# Comparing antibody variants against a bacterial UPF0033 protein

The target is a bacterial UPF0033 domain-containing protein.

Target sequence: MAHKQLDVRGEICPYPMMKTVQALKRLKADDDGLEVITDHAPALETIPTQAVRLGFAAQIEEIGSPEWRITLTRSR

Starting antibody Fv: VH: QVQLVQSGAEVKKPGASVKVSCKASGYTFTDGLMHWVRQAPGQGLEWMGRILIGQNIIKYAPRLQDRVTMTRDTSTSTVYMELSSLRSEDTAVYYCARDENLGIKYWGQGTTVTVSS VL: DVVMTQSPLSLPVTLGQPASISCKSSQSLQGGFPMYLLNWFQQRPGQSPRRLIYEASKRDSGVPDRFSGSGSGTDFTLKISRVEAEDVGVYYCMQSLQEPDTFGQGTRLEIK

Predicted starting complex, target first:
């Protein structure tokens, strides 16, 4: 599974969401998705909301306190 | 292909509630953002709110937030919109709609709700 | 809330002639995205709305190429290069940048 990586730790609204949208729009057809690392809790709502609108399913994993991995995978 | 099929027409008295259903097919239900939009007779379109289905995160239009409730049932791939304390100005066609490419795209067939005394 | 203002509200047009509908927003519809979040819908009599244009200028699949969208910032235009009888209906712009999503008042296109 080849997901591109995006690290937005240290960033706050609106930048984690904005950068994620930009990265998703630039994915090639053979890229499976994007993994986003954030330490900004509001991104746990804003990123999945825009990602699903772009055709990506979101999975959120807490990997530290306060750090999360948001895995965005193309919806079938 | 994406299909959104809504429950049938309703006639209600002022003060009652109505619950409209929207059954989705043709895509992974939990990977979506579902909107509700209404249209009074001869009028334009009014956004009522949306539900991020997988995370169950809901945003309501401020004008309606005290009277509207949106829910989903993942086992039946159905979203619901309930509007309480009905008034005559709530007479409208109610649409569910699915987002695609950062905007509303797929619309249900509409559910006519008539509020009359 | 972002206010969307359409003009004209009534648009009588002769078959085969061009039509143009204006939509203005009370604030920029870009908001840091690489595109403008402006959508155009057609609602034929008795039917649900149908999306024609997204991202201000991108045509949905199955939408005839006589429909085009343009604009930037706060000013947007839907054009129909040659109006056909099936184009009768009401056209709405909608912004999807800032919730609540908001629509223009609609433009009724009629054949004269």
């Amino acid at each position: 599974m080849a997901h591109k990586q995006l690290d937005v730790r240290g960033e706050i609204c609106p930048y984690p969401m904005m950068k994620t949208v930009q990265a998703l729009k630039r994915l090639k057809a053979d890229d499976d998705g994007l993994e986003v690392i954030t330490d900004h809790a509001p991104a746990l709502e804003t990123i999945p909301t825009q990602a699903v609108r772009l055709g990506f399913a979101a999975q959120i994993e807490e990997i530290g306190s306060p750090e999360w991995r948001i895995t965005l995978t193309r919806s079938r | 292909q994406v299909q959104l099929v809504q429950s049938g027409a309703e006639v209600k008295k002022p003060g009652a509630s109505v619950k409209v259903s929207c059954k989705a097919s043709g895509y992974t239900f939990t990977d979506g953002l579902m909107h509700w939009v209404r249209q009074a007779p001869g009028q334009g379109l009014e956004w009522m709110g949306r539900i991020l289905i997988g995370q169950n995160i809901i945003k309501y239009a401020p004008r309606l937030q005290d009277r509207v409730t949106m829910t989903r049932d993942t086992s039946t791939s159905t979203v619901y919109m309930e509007l309480s304390s009905l008034r005559s100005e709530d007479t409208a066609v109610y649409y569910c709609a699915r987002d695609e490419n950062l905007g509303i795209k797929y619309w249900g067939q509409g559910t006519t709700v008539t509020v009359s005394s | 809330d972002v206010v969307m203002t359409q003009s004209p509200l009534s648009l009588p047009v002769t078959l085969g002639q061009p039509a143009s509908i204006s939509c203005k927003s009370s604030q920029s519809l870009q908001g840091g995205f690489p595109m403008y979040l402006l959508n155009w819908f057609q609602q034929r009599p008795g039917q649900s709305p149908r999306r024609l244009i997204y991202e201000a200028s991108k045509r949905d699949s199955g939408v005839p190429d006589r429909f085009s969208g343009s604009g930037s910032g706060t000013d947007f235009t839907l054009k129909i290069s040659r109006v056909e009888a099936e184009d009768v209906g009401v056209y709405y712009c909608m912004q999807s940048l800032q919730e609540p999503d908001t629509f223009g008042q609609g433009t009724r296109l009629e054949i004269k």

Every structure and effect described here is computed rather than measured. Antibody residues carry H: (heavy) or L: (light), target residues have no prefix, and numbering is sequential along each chain.

## 1. H:D99E

Is H:D99E a predicted upgrade over the starting design? No, it's a large downgrade. H:Asp99, in CDR-H3, lies against the target's Arg53 and forms a salt bridge with it. Glutamate keeps the negative charge but adds a methylene, and the variant cannot be placed reliably on the target. Charge alone is apparently not enough.

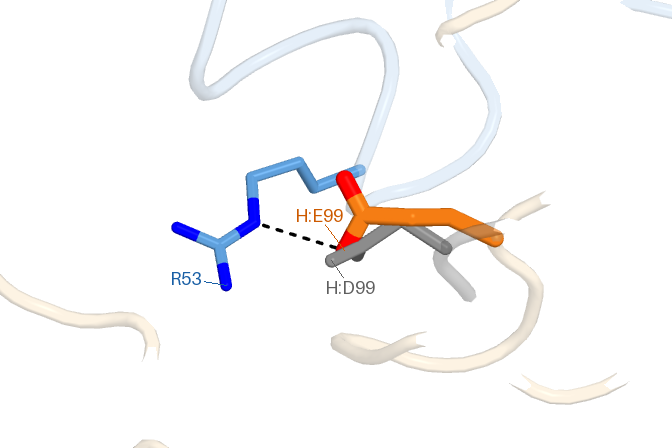
H:D99E beside Arg53, with the old side chain in gray, the new one in orange and the target in blue. Throughout, dashed lines are the polar contacts of just the one model drawn; only those that persist from model to model count as bonds in the text.

## 2. L:F33H

Would L:F33H be preferred for engaging the target? No, the starting design is predicted to bind far better. In CDR-L1, L:Phe33 rests on Met17 and Val21, a hydrophobic patch on a target helix. With histidine, no dependable binding arrangement emerges. Its smaller, more polar ring may suit that patch poorly.

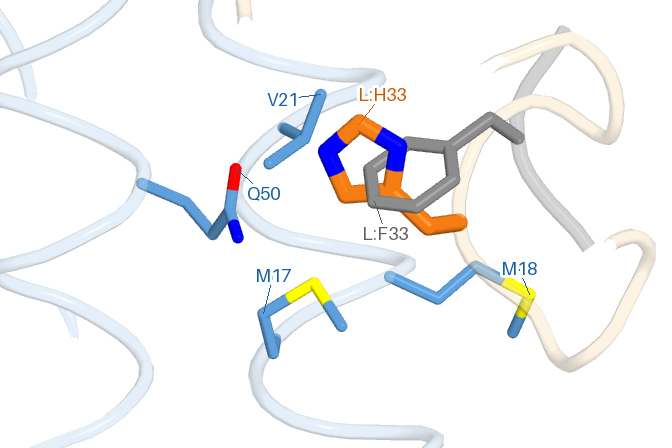
L:F33H with target residues Met17, Met18, Val21 and Gln50.

## 3. H:D99S

Would H:D99S be expected to raise or lower binding? Lower it, most likely, and by a lot. Serine is short and neutral, so it cannot reproduce the salt bridge to Arg53. The antibody's position becomes uncertain, and the starting design remains the current lead.

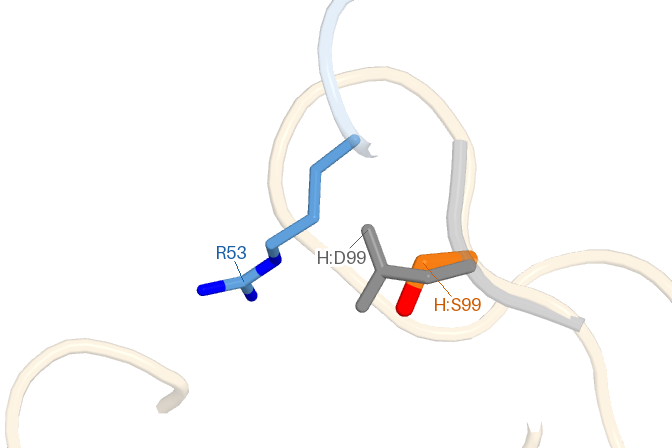
H:D99S laid onto the earlier design's pose, with target Arg53.

## 4. L:G31L

Is predicted binding gained or reduced with L:G31L? Gained, and this variant becomes the current lead. L:Gly31 in CDR-L1 only grazes Met18, whereas leucine settles against Met17. A branched hydrocarbon is a natural partner for methionine, which plausibly explains the gain.

Other contacts shift too. L:Phe33 leaves Met17 and Val21, L:Pro34 leaves Gln22, and H:Leu102 picks up Gln50, so the benefit may reflect the rearrangement as a whole.

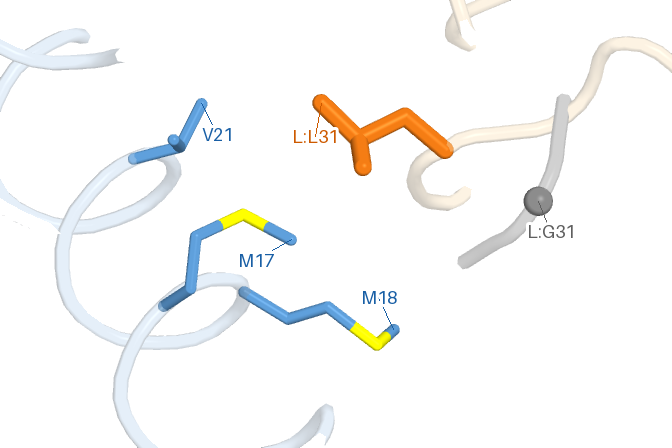
L:G31L with target residues Met17, Met18 and Val21.

## 5. H:D99N

Is H:D99N an upgrade over the current lead? No, it's predicted to be a severe downgrade. Asparagine has nearly the shape of aspartate but no charge to pair with Arg53, and the modelled complex is unreliable. Together with the glutamate result, this suggests that both charge and geometry matter.

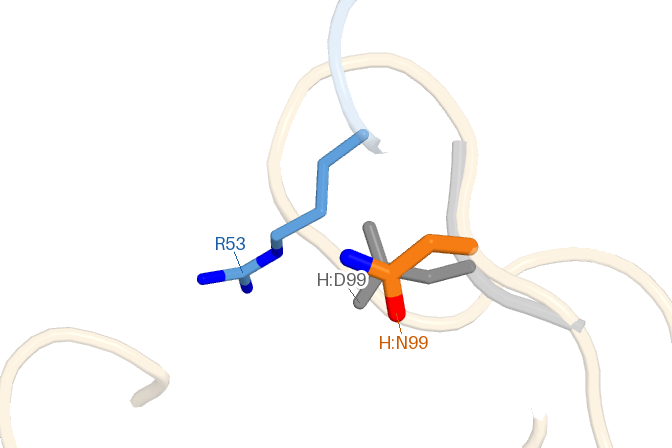
H:D99N superimposed on the earlier design's pose, with target Arg53.

## 6. H:T28Y

Would the H:T28Y variant be preferred over the current lead? No, neither is predicted to bind better. H:Thr28 in CDR-H1 brushes Arg76, the target's last residue, and tyrosine makes fuller contact with it. Aromatic rings often pair well with arginine, but a potentially mobile chain end may offer little reward. Threonine stays.

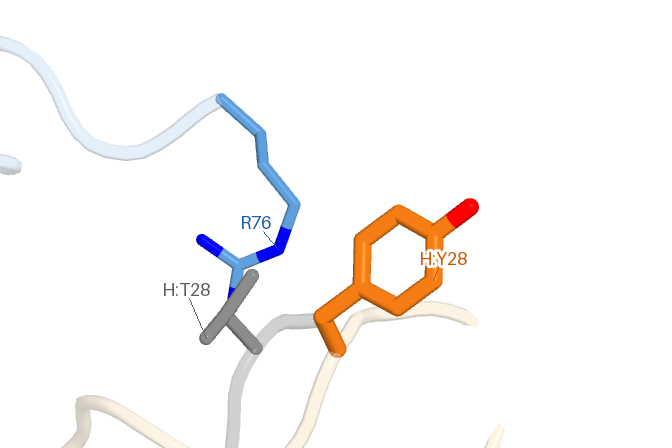
H:T28Y with target Arg76.

## 7. H:D99T

Relative to the current lead, should H:D99T raise or lower predicted binding? Lower it sharply. Threonine offers a hydroxyl and a methyl group where aspartate presents a carboxylate to Arg53. The variant has no trustworthy placement, and the missing salt bridge is again a likely cause.

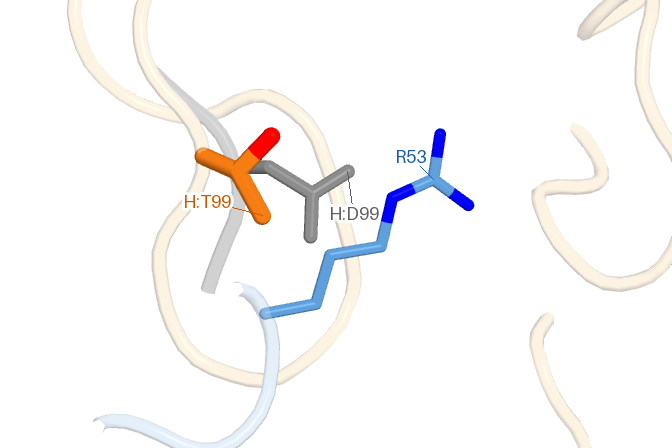
H:D99T with target Arg53.

## 8. H:G32S

Is modelled binding gained or reduced with H:G32S? Gained, so the mutation joins L:G31L in the current lead. This CDR-H1 position only skims Val52, whether it holds glycine or serine, and the contacts do not explain the improvement. Serine allows less backbone freedom and might steady the loop, but that is conjecture.

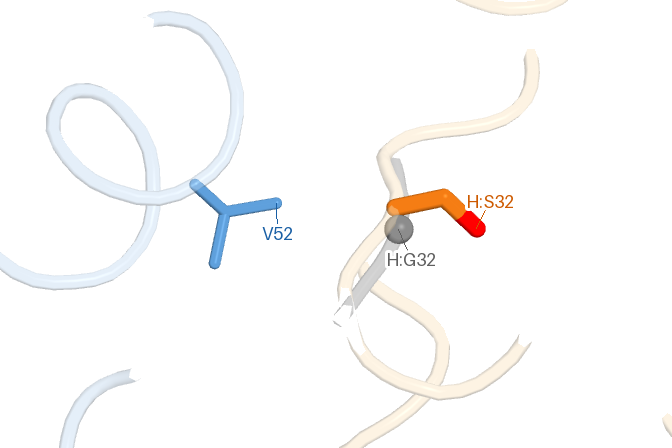
H:G32S with target Val52.

## 9. L:D101F

Is L:D101F an upgrade for predicted binding? No, it's a sideways move. L:Asp101 in CDR-L3 has no consistent contact with the target. Phenylalanine reaches Arg53, but L:Leu31 loses a contact with Val21 that it makes in the current lead. The two changes may offset each other, and the mutation is not kept.

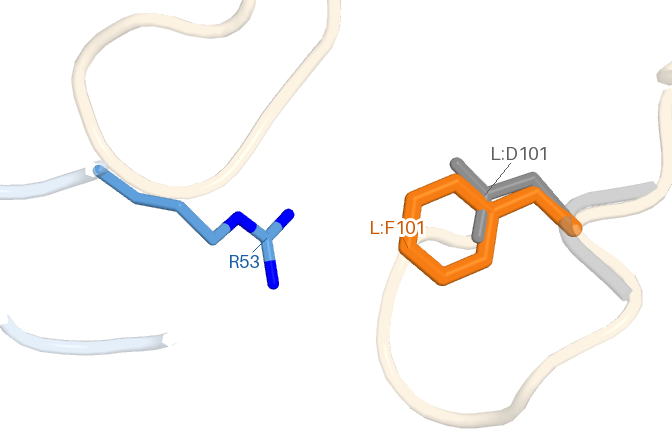
L:D101F with target Arg53.

## 10. H:D99W

Would H:D99W be preferred for engaging the target? No, the current lead is expected to bind far better. Tryptophan can stack against arginine in principle, but here it yields no credible bound structure. It removes the charged partner of Arg53 and is probably too bulky for the space aspartate occupies.

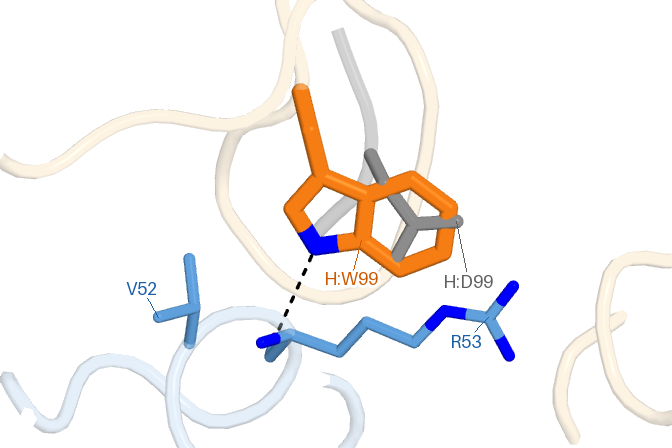
H:D99W with target residues Val52 and Arg53.

## 11. H:L102H

Would H:L102H be expected to raise or lower binding? Lower it, and substantially. H:Leu102 in CDR-H3 nestles against Gln50, Arg53 and Leu54, with a backbone hydrogen bond to Arg53. Histidine still touches Arg53 and Leu54, retains a backbone bond and hydrogen-bonds to Gln50.

Elsewhere, H:Gln55 gains a hydrogen bond to the Ala58 backbone, and L:Phe33 meets Val21 and Gln50. However, H:Asp31 loses its hydrogen bond to Ser75, H:Leu33 leaves Thr49, and L:Leu31 leaves Met17. The polar ring seems to fit only at the expense of other parts of the interface.

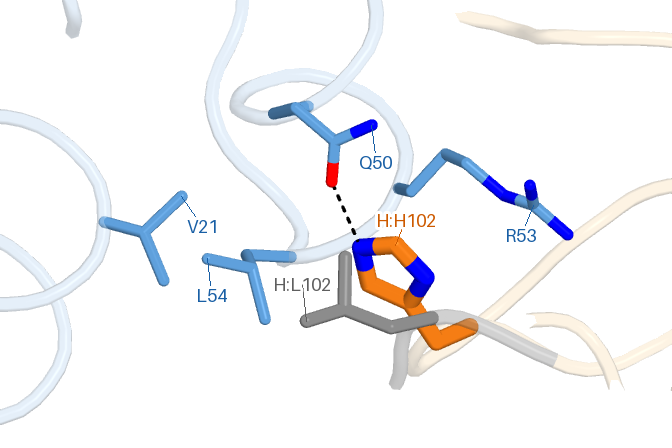
H:L102H with target residues Val21, Gln50, Arg53 and Leu54.

## 12. H:L102D

Is predicted binding gained or reduced with H:L102D? Greatly reduced. An acid near Arg53 might look attractive, but the variant finds no convincing position on the target. Aspartate probably sacrifices leucine's nonpolar contact with Leu54 while putting a charge where it is costly to bury.

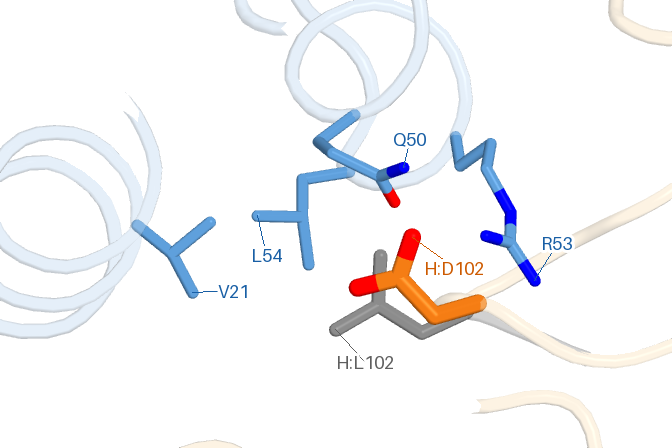
H:L102D laid onto the earlier design's pose, with target residues Val21, Gln50, Arg53 and Leu54.

## 13. L:E55D

Is L:E55D an upgrade over the current lead? No, the prediction is a major downgrade. L:Glu55 in CDR-L2 forms a salt bridge with Lys25. Aspartate makes no lasting target contact, and H:Leu33 also slips away from Thr49. Being one methylene shorter apparently leaves the acid unable to reach the lysine.

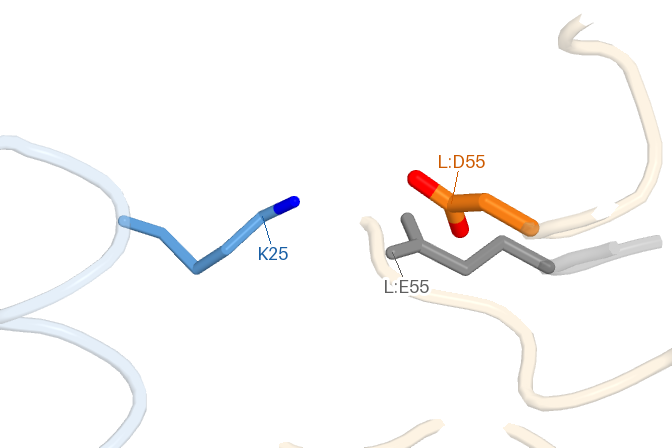
L:E55D with target Lys25.

## 14. H:D99P

Would the H:D99P variant be preferred over the current lead? No, the lead has far better predicted binding. The salt bridge to Arg53 disappears, proline has no stable contact of its own, and the antibody sits differently on the target. Besides removing the charge, proline constrains the backbone and may reshape CDR-H3.

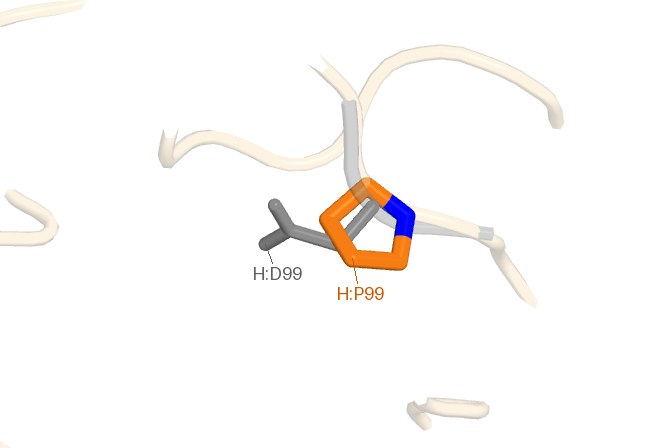
H:D99P with the old binder laid onto the new pose and no target residue close enough to draw.

## 15. L:D101L

Should L:D101L raise or lower computed binding? Neither, as it would likely leave binding about the same. Like the aspartate it replaces, leucine makes no persistent contact with the target. This CDR-L3 position seems tolerant of hydrophobic replacements without benefiting from them, and the current lead keeps L:Asp101.

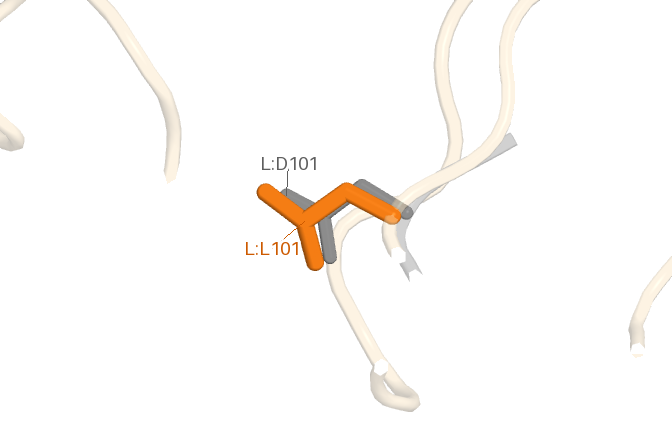
L:D101L, with no target residue near enough to be shown.

## 16. H:L102W

Is predicted binding gained or reduced with H:L102W? Reduced by a wide margin. Tryptophan touches Gln50, Arg53 and Leu54 and extends to Val21, but the backbone hydrogen bond to Arg53 is gone.

H:Gln55 gains a hydrogen bond to the Ala58 backbone, and L:Phe33 takes over Met17 and Val21 from L:Leu31. A salt bridge that the current lead makes between H:Lys59 and Glu45 is lost. As with histidine, a ring here appears to disturb a fit that leucine supports.

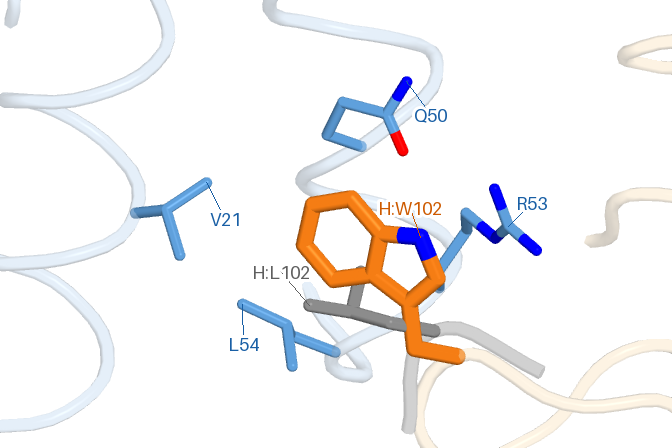
H:L102W with target residues Val21, Gln50, Arg53 and Leu54.

## 17. H:Q55F

Is H:Q55F an upgrade over the current lead? Yes, it's a predicted upgrade, and it is carried forward. H:Gln55 in CDR-H2 makes only glancing contact with Ala58. Phenylalanine lies across Pro48, Ala58 and Ile60, where a target helix meets a strand. Covering these nonpolar residues with an aromatic ring probably outweighs the accompanying loss of contact between L:Leu31 and Val21.

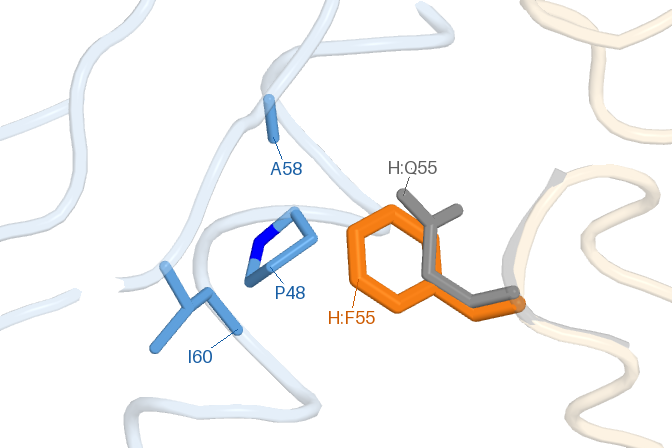
H:Q55F with target residues Pro48, Ala58 and Ile60.

## 18. H:I57M

Would H:I57M be preferred for engaging the target? No, neither it nor the current lead is expected to bind better. Isoleucine and methionine at this CDR-H2 position both lean on Glu45, and neither can pair with its charge. H:Arg50 regains a salt bridge to Glu45 seen in the starting design, but with no clear benefit, so isoleucine stays.

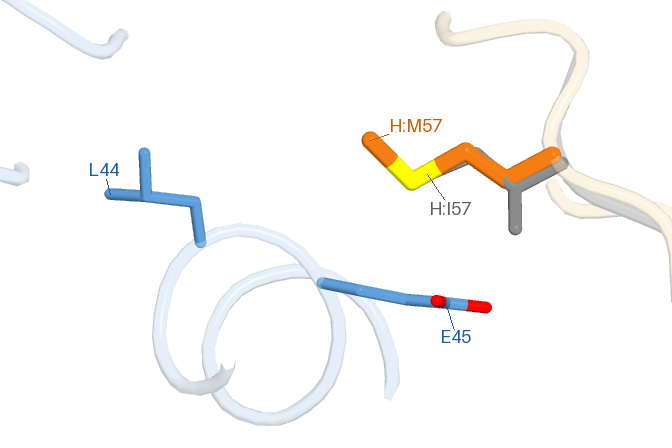
H:I57M with target residues Leu44 and Glu45.

## What this target wants from a binder

The best design overall is L:G31L + H:G32S + H:Q55F, which is predicted to bind far better than the start and has a confidently modelled interface.

Final sequence: VH: QVQLVQSGAEVKKPGASVKVSCKASGYTFTDSLMHWVRQAPGQGLEWMGRILIGFNIIKYAPRLQDRVTMTRDTSTSTVYMELSSLRSEDTAVYYCARDENLGIKYWGQGTTVTVSS VL: DVVMTQSPLSLPVTLGQPASISCKSSQSLQLGFPMYLLNWFQQRPGQSPRRLIYEASKRDSGVPDRFSGSGSGTDFTLKISRVEAEDVGVYYCMQSLQEPDTFGQGTRLEIK

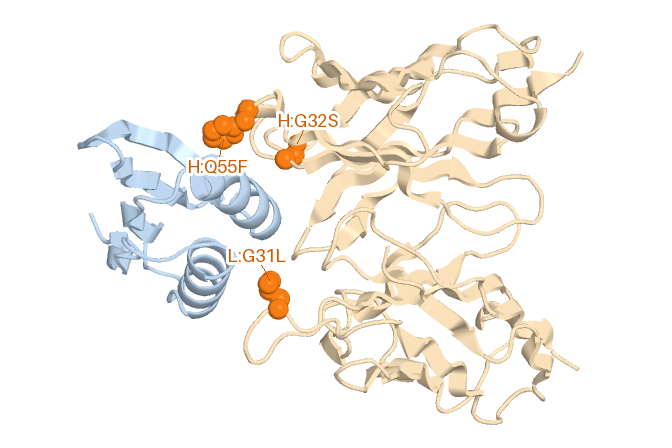
The final complex, with the target in pale blue, the antibody in pale orange and the side chains that differ from the start as orange spheres.

The predictions favor two acids of specific length: H:Asp99 for Arg53 and L:Glu55 for Lys25. Every replacement tried at H:Asp99 fares far worse, and neither position accepts the other acidic residue. They also favor H:Leu102, a medium-sized aliphatic residue that fits against Gln50, Arg53 and Leu54 while its backbone bonds to Arg53.

Around these anchors, the predictions reward hydrophobic side chains on nonpolar surfaces, with L:Leu31 on Met17 and H:Phe55 on Pro48, Ala58 and Ile60. H:Ser32 is preferred to glycine, for reasons that remain unclear. Supporting contacts include H:Asp31 with Ser75, H:Leu33 and H:Leu52 around Thr49, and H:Lys59 with Glu45, although no variant tests them directly.

The results argue against a ring or an acid in place of H:Leu102, and against histidine in place of L:Phe33, at least in the starting design. Extra contact with Arg76, or with Arg53 from CDR-L3, brings no clear return. The favored binder preserves the fit around Arg53 and Lys25 while covering the hydrophobic patches nearby.